The target was a TfoX C-terminal domain-containing protein from Planctomycetia.

Target sequence: MTADLPIESLRNLGPKSGQWLRKAGITTIAELERLGPVVAFRLVKQHQPKASLNLLWAMAAGLKGKDWRKLTAKEKDRLRKEVEE

Starting minibinder sequence: SARAERFAAYLSAARRVLAMTQEPKRKGEDRKGSRKLLMFLIRRLKRVAAPDELPALRELVEGAKRV

A model of the two together, with the target as the first chain:
Amino acid sequence: MTADLPIESLRNLGPKSGQWLRKAGITTIAELERLGPVVAFRLVKQHQPKASLNLLWAMAAGLKGKDWRKLTAKEKDRLRKEVEE
Amino acid sequence: SARAERFAAYLSAARRVLAMTQEPKRKGEDRKGSRKLLMFLIRRLKRVAAPDELPALRELVEGAKRV
Repeated sequence: MTADLPIESLRNLGPKSGQWLRKAGITTIAELERLGPVVAFRLVKQHQPKASLNLLWAMAAGLKGKDWRKLTAKEKDRLRKEVEE
Repeated sequence: SARAERFAAYLSAARRVLAMTQEPKRKGEDRKGSRKLLMFLIRRLKRVAAPDELPALRELVEGAKRV
């Protein structure tokens, strides 16, 4: 069985973003994957209003195993619009 | 299953948001944004709910009407 890896081990995340996600109740990569990056971002914003879209990019790319700088403009636009629903 | 795990994750998140909105408003809290997130989660839950999950969803929806 795969173990639920701690949220801090996700690519693109640092200690600060890990702390924010834990405070929002998200402690493993599997949990983040089930919620998706948009829901997770909105949960973080409830406790950390200063969280920027960079966090959204970091999570979305990290769940794909890639550097957040490799997200396309199309992907970013879709995520941004989904956040604003 | 992946669907059931997603439902459980969304439900758990929605219950936490609901619990927060049932408390006295705290300084700096965005209560309007919290209600929007709760409604968004309810919409997602409705799309994936299996018949045996409907009672939990109904309870959540009823709680949301009171905040």

All structures and binding effects below were computed rather than measured, and may not hold in an experiment.

## Step 1: E5W/R6Y

E5W/R6Y made the modelled interaction much weaker. In binder helix 1, E5 had formed a salt bridge with target R34, and R6 had hydrogen-bonded to that residue's backbone. With two bulky aromatics in their place, the binder could not be placed reliably. Losing both polar links was a plausible cause, and the starting design remained the parent sequence.

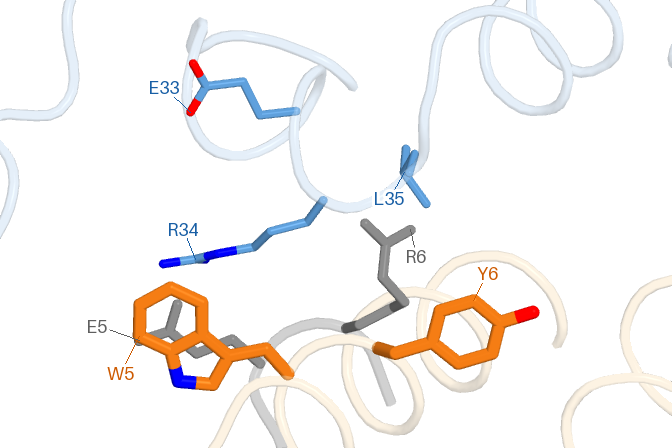
E5W/R6Y beside target E33, R34 and L35, with old side chains in gray, new ones in orange and target residues in blue. Dashes in these pictures mark polar contacts in a single prediction; a bond that most other predictions lack is treated as absent in the text.

## Step 2: R16T/L41V

With R16T/L41V, the modelled interaction weakened sharply, leaving no dependable pose. Binder R16, in helix 1, had only grazed target A24 and G25, while L41, in helix 2, had rested against target V39. Valine may have been too short to preserve that hydrophobic contact, although the loss of arginine could also have mattered.

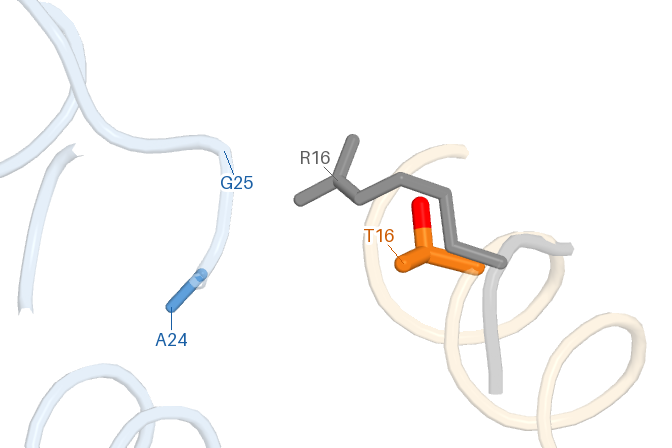
R16T near target A24 and G25.

## Step 3: M20T/L37D

M20T/L37D left the modelled interaction about the same and was not kept. Binder L37, in helix 2, had lain against target R42, L43 and Q46, and aspartate traded that packing for a salt bridge with target R42. In helix 1, position 20 shifted its faint contact from target H47 to Q46.

Elsewhere, binder F40 and R44 gained packing and R47 paired with target E85, but binder E5 lost its salt bridge. The gains and losses appeared to cancel.

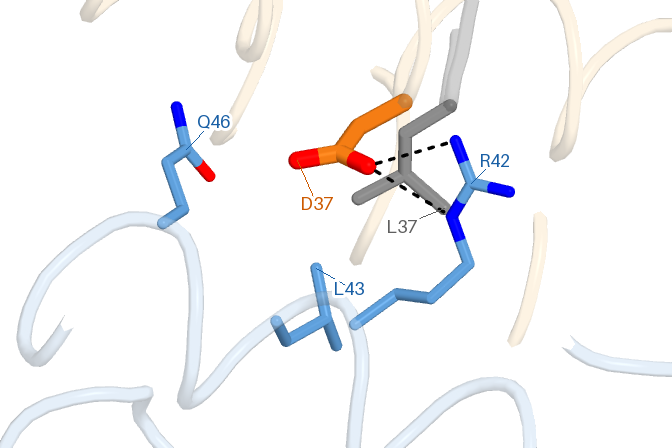
L37D with target R42, L43 and Q46.

## Step 4: Y10V/L37K

After Y10V/L37K, the modelled interaction was far weaker, and the binding position became uncertain. Binder Y10, in helix 1, had covered target L35 and V39, a span that valine probably could not match. Lysine at binder position 37 would also have brought positive charge near target R42. Either mutation could have been responsible.

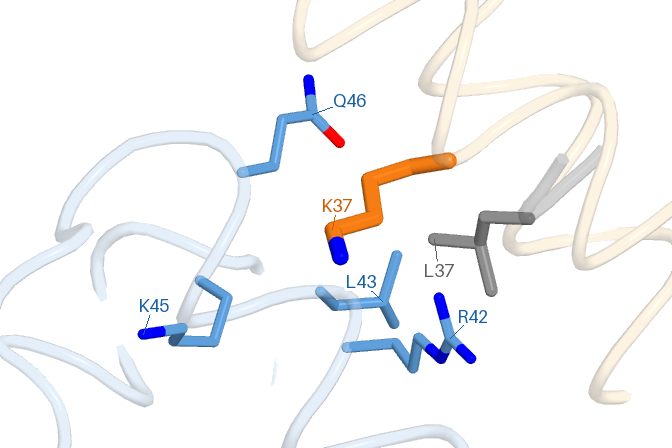
L37K with target R42, L43, K45 and Q46.

## Step 5: K36R/R44A

K36R/R44A, both in helix 2, strengthened the modelled interaction and entered the parent sequence. The contacts did not readily explain why. Alanine removed the salt bridge from binder R44 to target E82, and R36 sat close to the like-charged target R42, which K36 had only brushed.

Binder V17 gained packing against target Q46, while binder Y10 lost its packing with target V39 and binder L37 with target Q46.

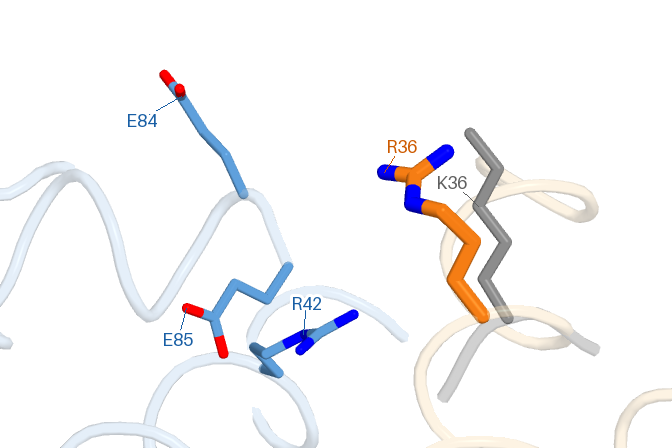
K36R near target R42, E84 and E85.

## Step 6: R26T/S34L

R26T/S34L gave a much weaker modelled interaction than the new parent sequence. Binder S34, in helix 2, had hydrogen-bonded to target Q46, whereas leucine could only lean against it. Position 26, in helix 1, had no lasting target contact in either form.

Binder R6 also lost its hydrogen bond, and A13 and V17 lost their packing against target L43 and Q46, respectively. This suggested that helix 1 had become less well seated.

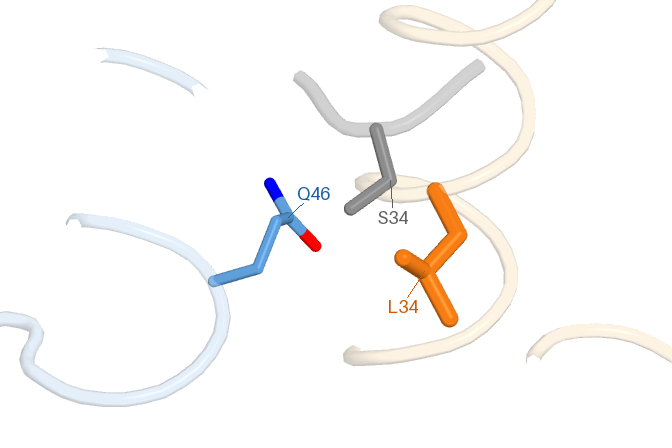
S34L beside target Q46.

## Step 7: R16A/L41F

The R16A/L41F pair weakened the modelled interaction greatly. Binder F41 reached target L43 as well as V39, while A16 gave up arginine's light contacts with target A24, G25 and L43.

Helix 2 gained further packing through L37 and F40, but helix 1 lost contacts at R6, A9 and V17. The larger ring may have favored one helix at the other's expense. As in step 2, however, its effect could not be separated from the removal of binder R16.

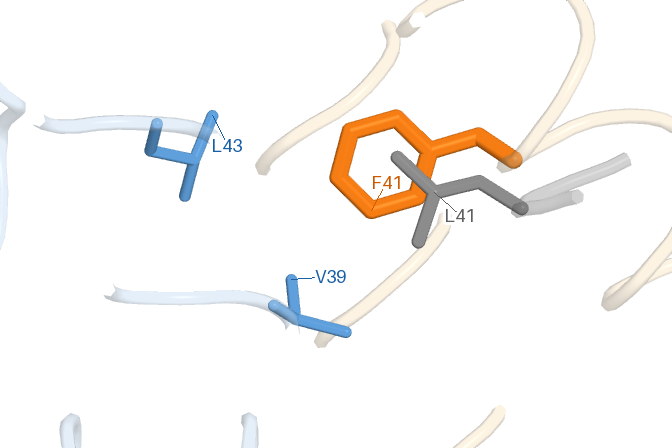
L41F with target V39 and L43.

## Step 8: Y10Q/A50G

With Y10Q/A50G, the modelled interaction grew stronger, and both mutations were carried forward. Binder Y10 had been packing only against target L35. Glutamine touched both L35 and V39 on the target and added a hydrogen bond to the L35 backbone, apparently combining a slim packing surface with a well-placed polar tip.

Binder R6 gained a hydrogen bond to the target E33 backbone, and both E5 and R6 settled against target R34. The E5 salt bridge was lost, as was packing from binder V17 and M20 to target Q46. Position 50, in a binder loop, made no steady contact, so Y10Q was the likelier contributor, though it was not tested alone.

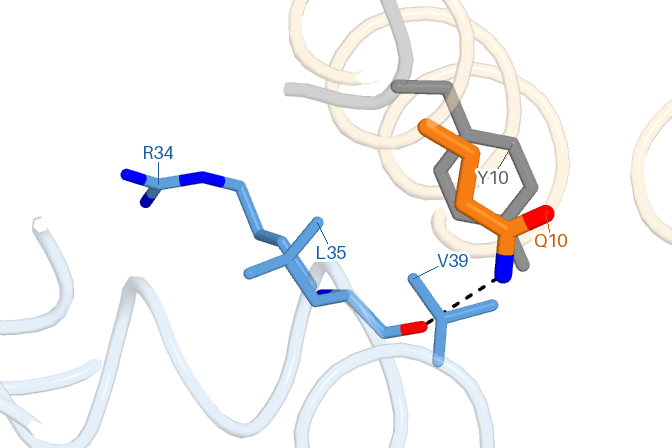
Y10Q with target R34, L35 and V39.

## Step 9: A9D/L37W

A9D/L37W left the modelled interaction far weaker, with no trustworthy pose. Binder A9, in helix 1, had nestled against target R34 and L35, and binder L37 against target R42 and Q46. A charge in the first spot or a large indole ring in the second may have disrupted the close fit.

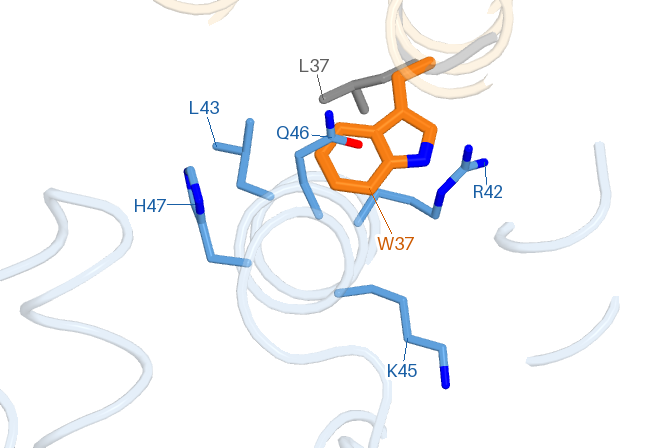
L37W, overlaid on the parent pose, with target R42, L43, K45, Q46 and H47.

## Step 10: E5R/S34K

E5R/S34K made no appreciable difference to the modelled interaction, and the parent sequence stayed as it was. Binder R5 lay against target R34 as glutamate had, suggesting that charge mattered little there by this stage. Binder K34 only skimmed target Q46, giving up the serine's hydrogen bond. Loss of that bond alone therefore seemed unlikely to explain step 6.

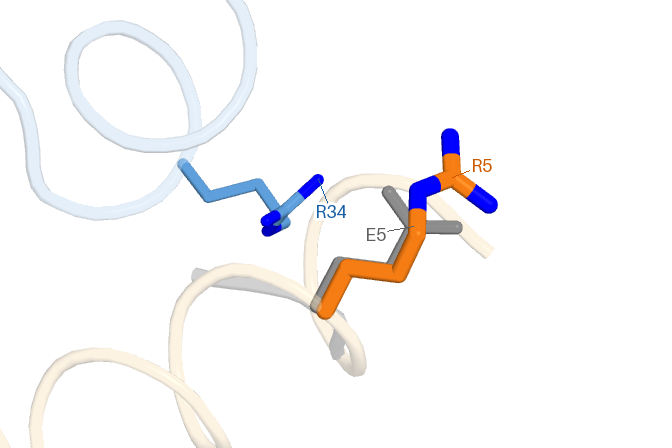
E5R beside target R34.

## Step 11: F40E/R47K

Under F40E/R47K, the modelled interaction became much weaker and no reliable placement emerged. Binder F40, in helix 2, had spread across target V38, V39, R42, V83 and E85. Glutamate removed the ring from this largely hydrophobic patch and would have put a negative charge near target E85. That seemed more disruptive than the conservative swap at binder R47, which had only lightly touched the same target glutamate.

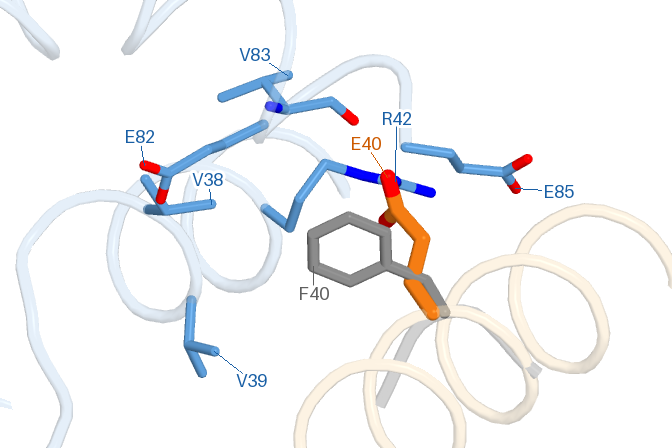
F40E, overlaid on the parent pose, with target V38, V39, R42, E82, V83 and E85.

## Step 12: A9W/F40Q

A9W/F40Q also weakened the modelled interaction severely, leaving the pose unresolved. Tryptophan was probably too large for the space binder A9 had occupied against target R34 and L35. Glutamine at binder position 40 carried no charge, but still lacked the broad nonpolar face that had covered the target valines.

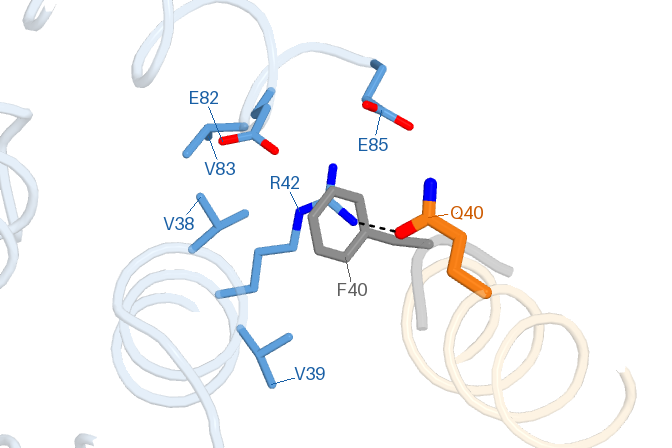
F40Q with target V38, V39, R42, E82, V83 and E85.

## Step 13: Q10I/R47E

Q10I/R47E produced a weaker modelled interaction. Binder I10 kept contact with target V39 but lost the packing and backbone hydrogen bond to target L35. Binder E47 no longer reached target E85, perhaps because the two acids repelled each other.

Binder R6 also lost its bond to target E33, and F40 and L41 each lost some packing. The result was consistent with position 10 benefiting from a hydrogen-bond donor.

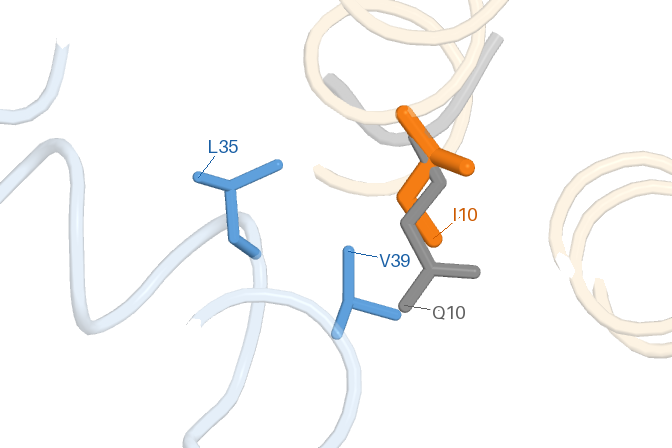
Q10I with target L35 and V39.

## Step 14: R43E/R47M

Following R43E/R47M, the modelled interaction was far weaker, and the binder had no well-defined position. Both arginines, in helix 2, had made only marginal contact with target E85, so direct contacts hardly accounted for so large an effect. Removing two positive charges and adding a negative one may have spoiled a longer-range attraction to the target's acidic C-terminal end.

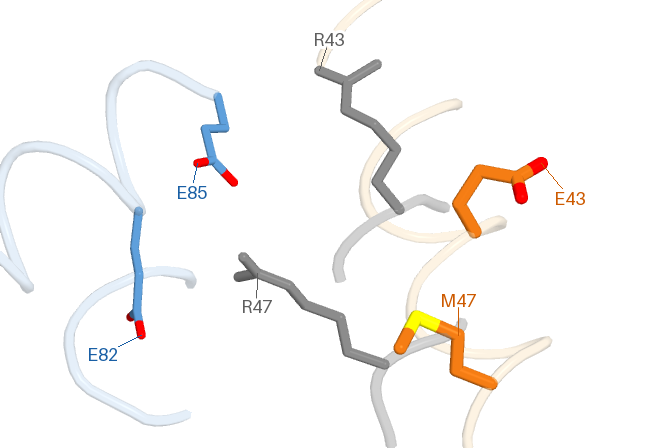
R43E/R47M near target E82 and E85.

## Step 15: M20E/P24Q

M20E/P24Q made the modelled interaction stronger, and this variant became the parent sequence. Binder M20 had no stable target contact by then, E20 merely brushed target H47, and position 24 had no steady contact before or after. Binder R6 lost its packing against target R34.

These contacts offered little explanation. Replacing proline may have steadied helix 1, or glutamate may have suited the nearby histidine.

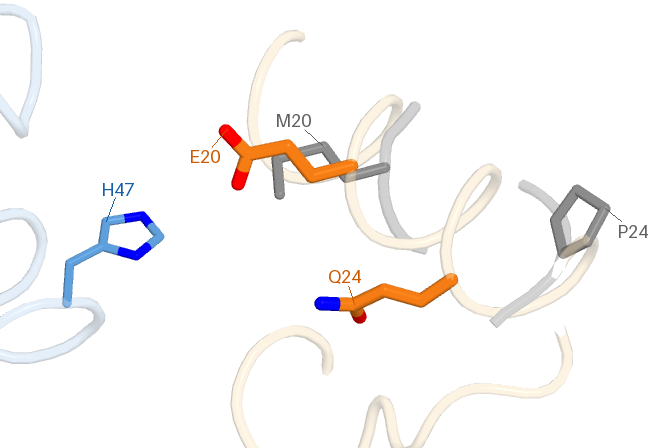
M20E/P24Q with target H47.

## Step 16: E20Q/Q24K

With E20Q/Q24K, the modelled interaction held roughly steady, and neither mutation was retained. Binder Q20 replaced the faint contact with target H47 by a hydrogen bond to target Q46, while K24 found no lasting partner. The gain in step 15 thus did not appear to require a negative charge at position 20 or glutamine specifically at 24.

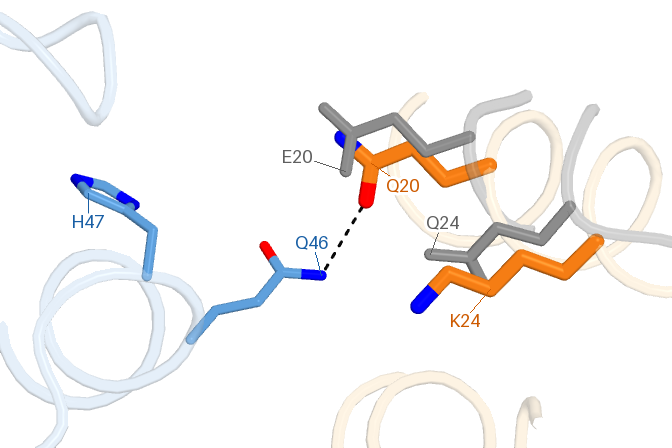
E20Q/Q24K with target Q46 and H47.

## Step 17: A13L/F40Y

A13L/F40Y weakened the modelled interaction. In binder helix 1, L13 reached target L35 in addition to L43. Binder Y40 hydrogen-bonded to the target E82 backbone and stayed against target R42 and E85, but lost the packing with target V38, V39 and V83.

The binder G33 backbone gained a bond to target Q46, while binder R43 came close to the like-charged target R42. Satisfying the hydroxyl may have drawn the ring off the valines, although the larger L13 could also have shifted the fit.

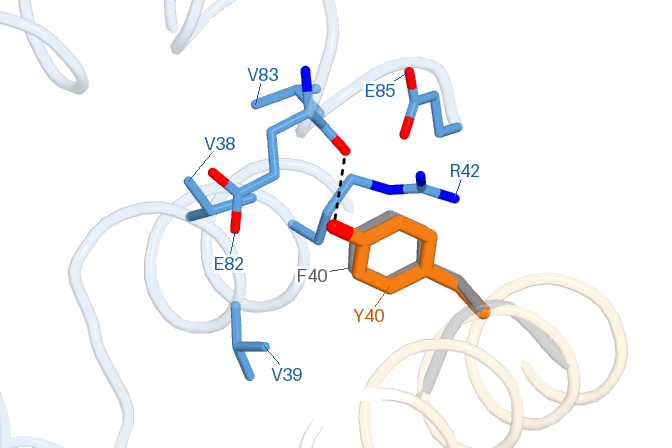
F40Y with target V38, V39, R42, E82, V83 and E85.

## Step 18: A9D/L37N

A9D/L37N resulted in a much weaker modelled interaction, despite several new polar contacts. Binder D9 formed a salt bridge with target R34 but no longer lay against target L35. Binder N37 hydrogen-bonded to target R42 and Q46, where leucine had simply packed, and binder E20 bonded to target Q46 and H47.

Meanwhile, binder E5, Q10 and F40 lost packing against target R34, V39 and V83, respectively, and binder R36 approached target R42. The new bonds probably failed to repay the lost packing and the cost of stripping water from polar groups.

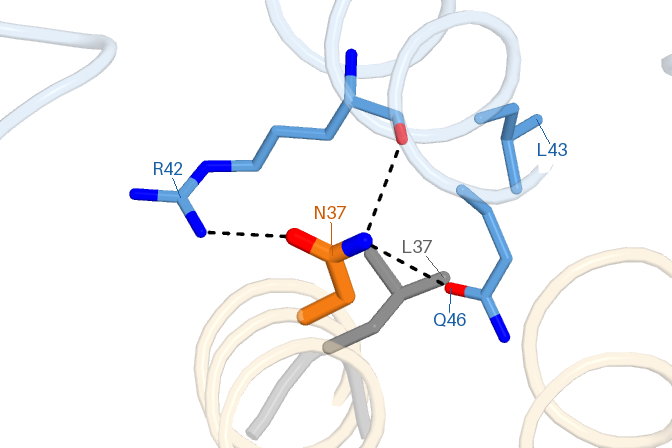
L37N with target R42, L43 and Q46.

## Step 19: V17A/F40D

For V17A/F40D, the modelled interaction was far weaker, with no credible pose. Binder V17, in helix 1, had only just reached target L43, whereas F40 had covered the target's valine patch along with R42 and E85. Putting a short, charged aspartate in place of that ring was the more likely cause.

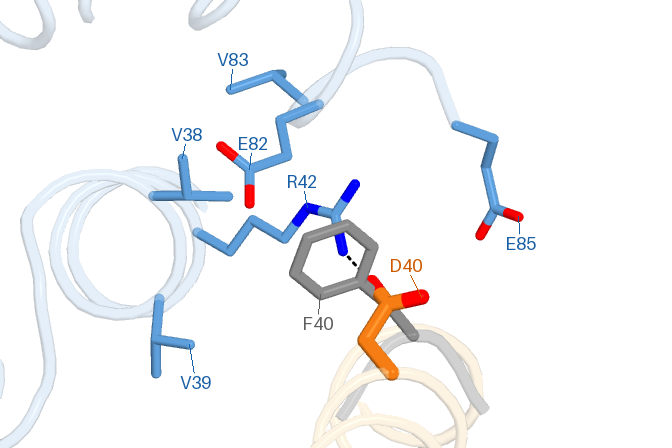
F40D with target V38, V39, R42, E82, V83 and E85.

## The resulting design

The best design came from step 15 and carried Y10Q/M20E/P24Q/K36R/R44A/A50G. Its modelled interaction was far stronger than that of the starting design, and its interface was predicted with confidence.

Final sequence: SARAERFAAQLSAARRVLAETQEQKRKGEDRKGSRRLLMFLIRALKRVAGPDELPALRELVEGAKRV

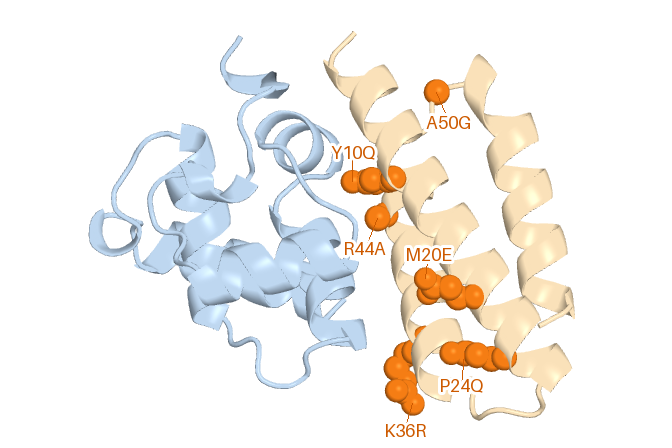
The whole final complex, with the target in pale blue, the binder in pale orange and the side chains that differ from the start as orange spheres.

## What the predictions favored

Mutations came in pairs, so preferences at single positions remained inferences. On binder helix 1, the predictions favored small residues where the chains met closely: A9 against target R34 and L35, and A13 against target L43. They also favored hydrogen-bond donors that reached the target backbone, with binder R6 bonding to target E33 and R34, and binder Q10 bonding to target L35 while packing against target V39. Binder positions 5, 20 and 24 accepted several polar side chains.

On helix 2, they favored phenylalanine at 40 over target V38, V39 and V83, flanked by leucine at 41 against target V39 and leucine at 37 against target R42 and Q46. Aspartate at 37 was tolerated in one early variant. Arginines at 43 and 47 suited the target's acidic end, making a backbone hydrogen bond and a salt bridge, respectively, with target E85 in the final model. The salt bridge from binder R44 was dispensable.

The changes to avoid on the binder were bulk or charge at 9, polar replacements at 40, branched hydrophobic residues at 10, resizing L41, and acids facing target E85. Replacing binder R16 also warranted caution. Overall, the predictions favored polar contacts that accompanied hydrophobic packing over those that displaced it.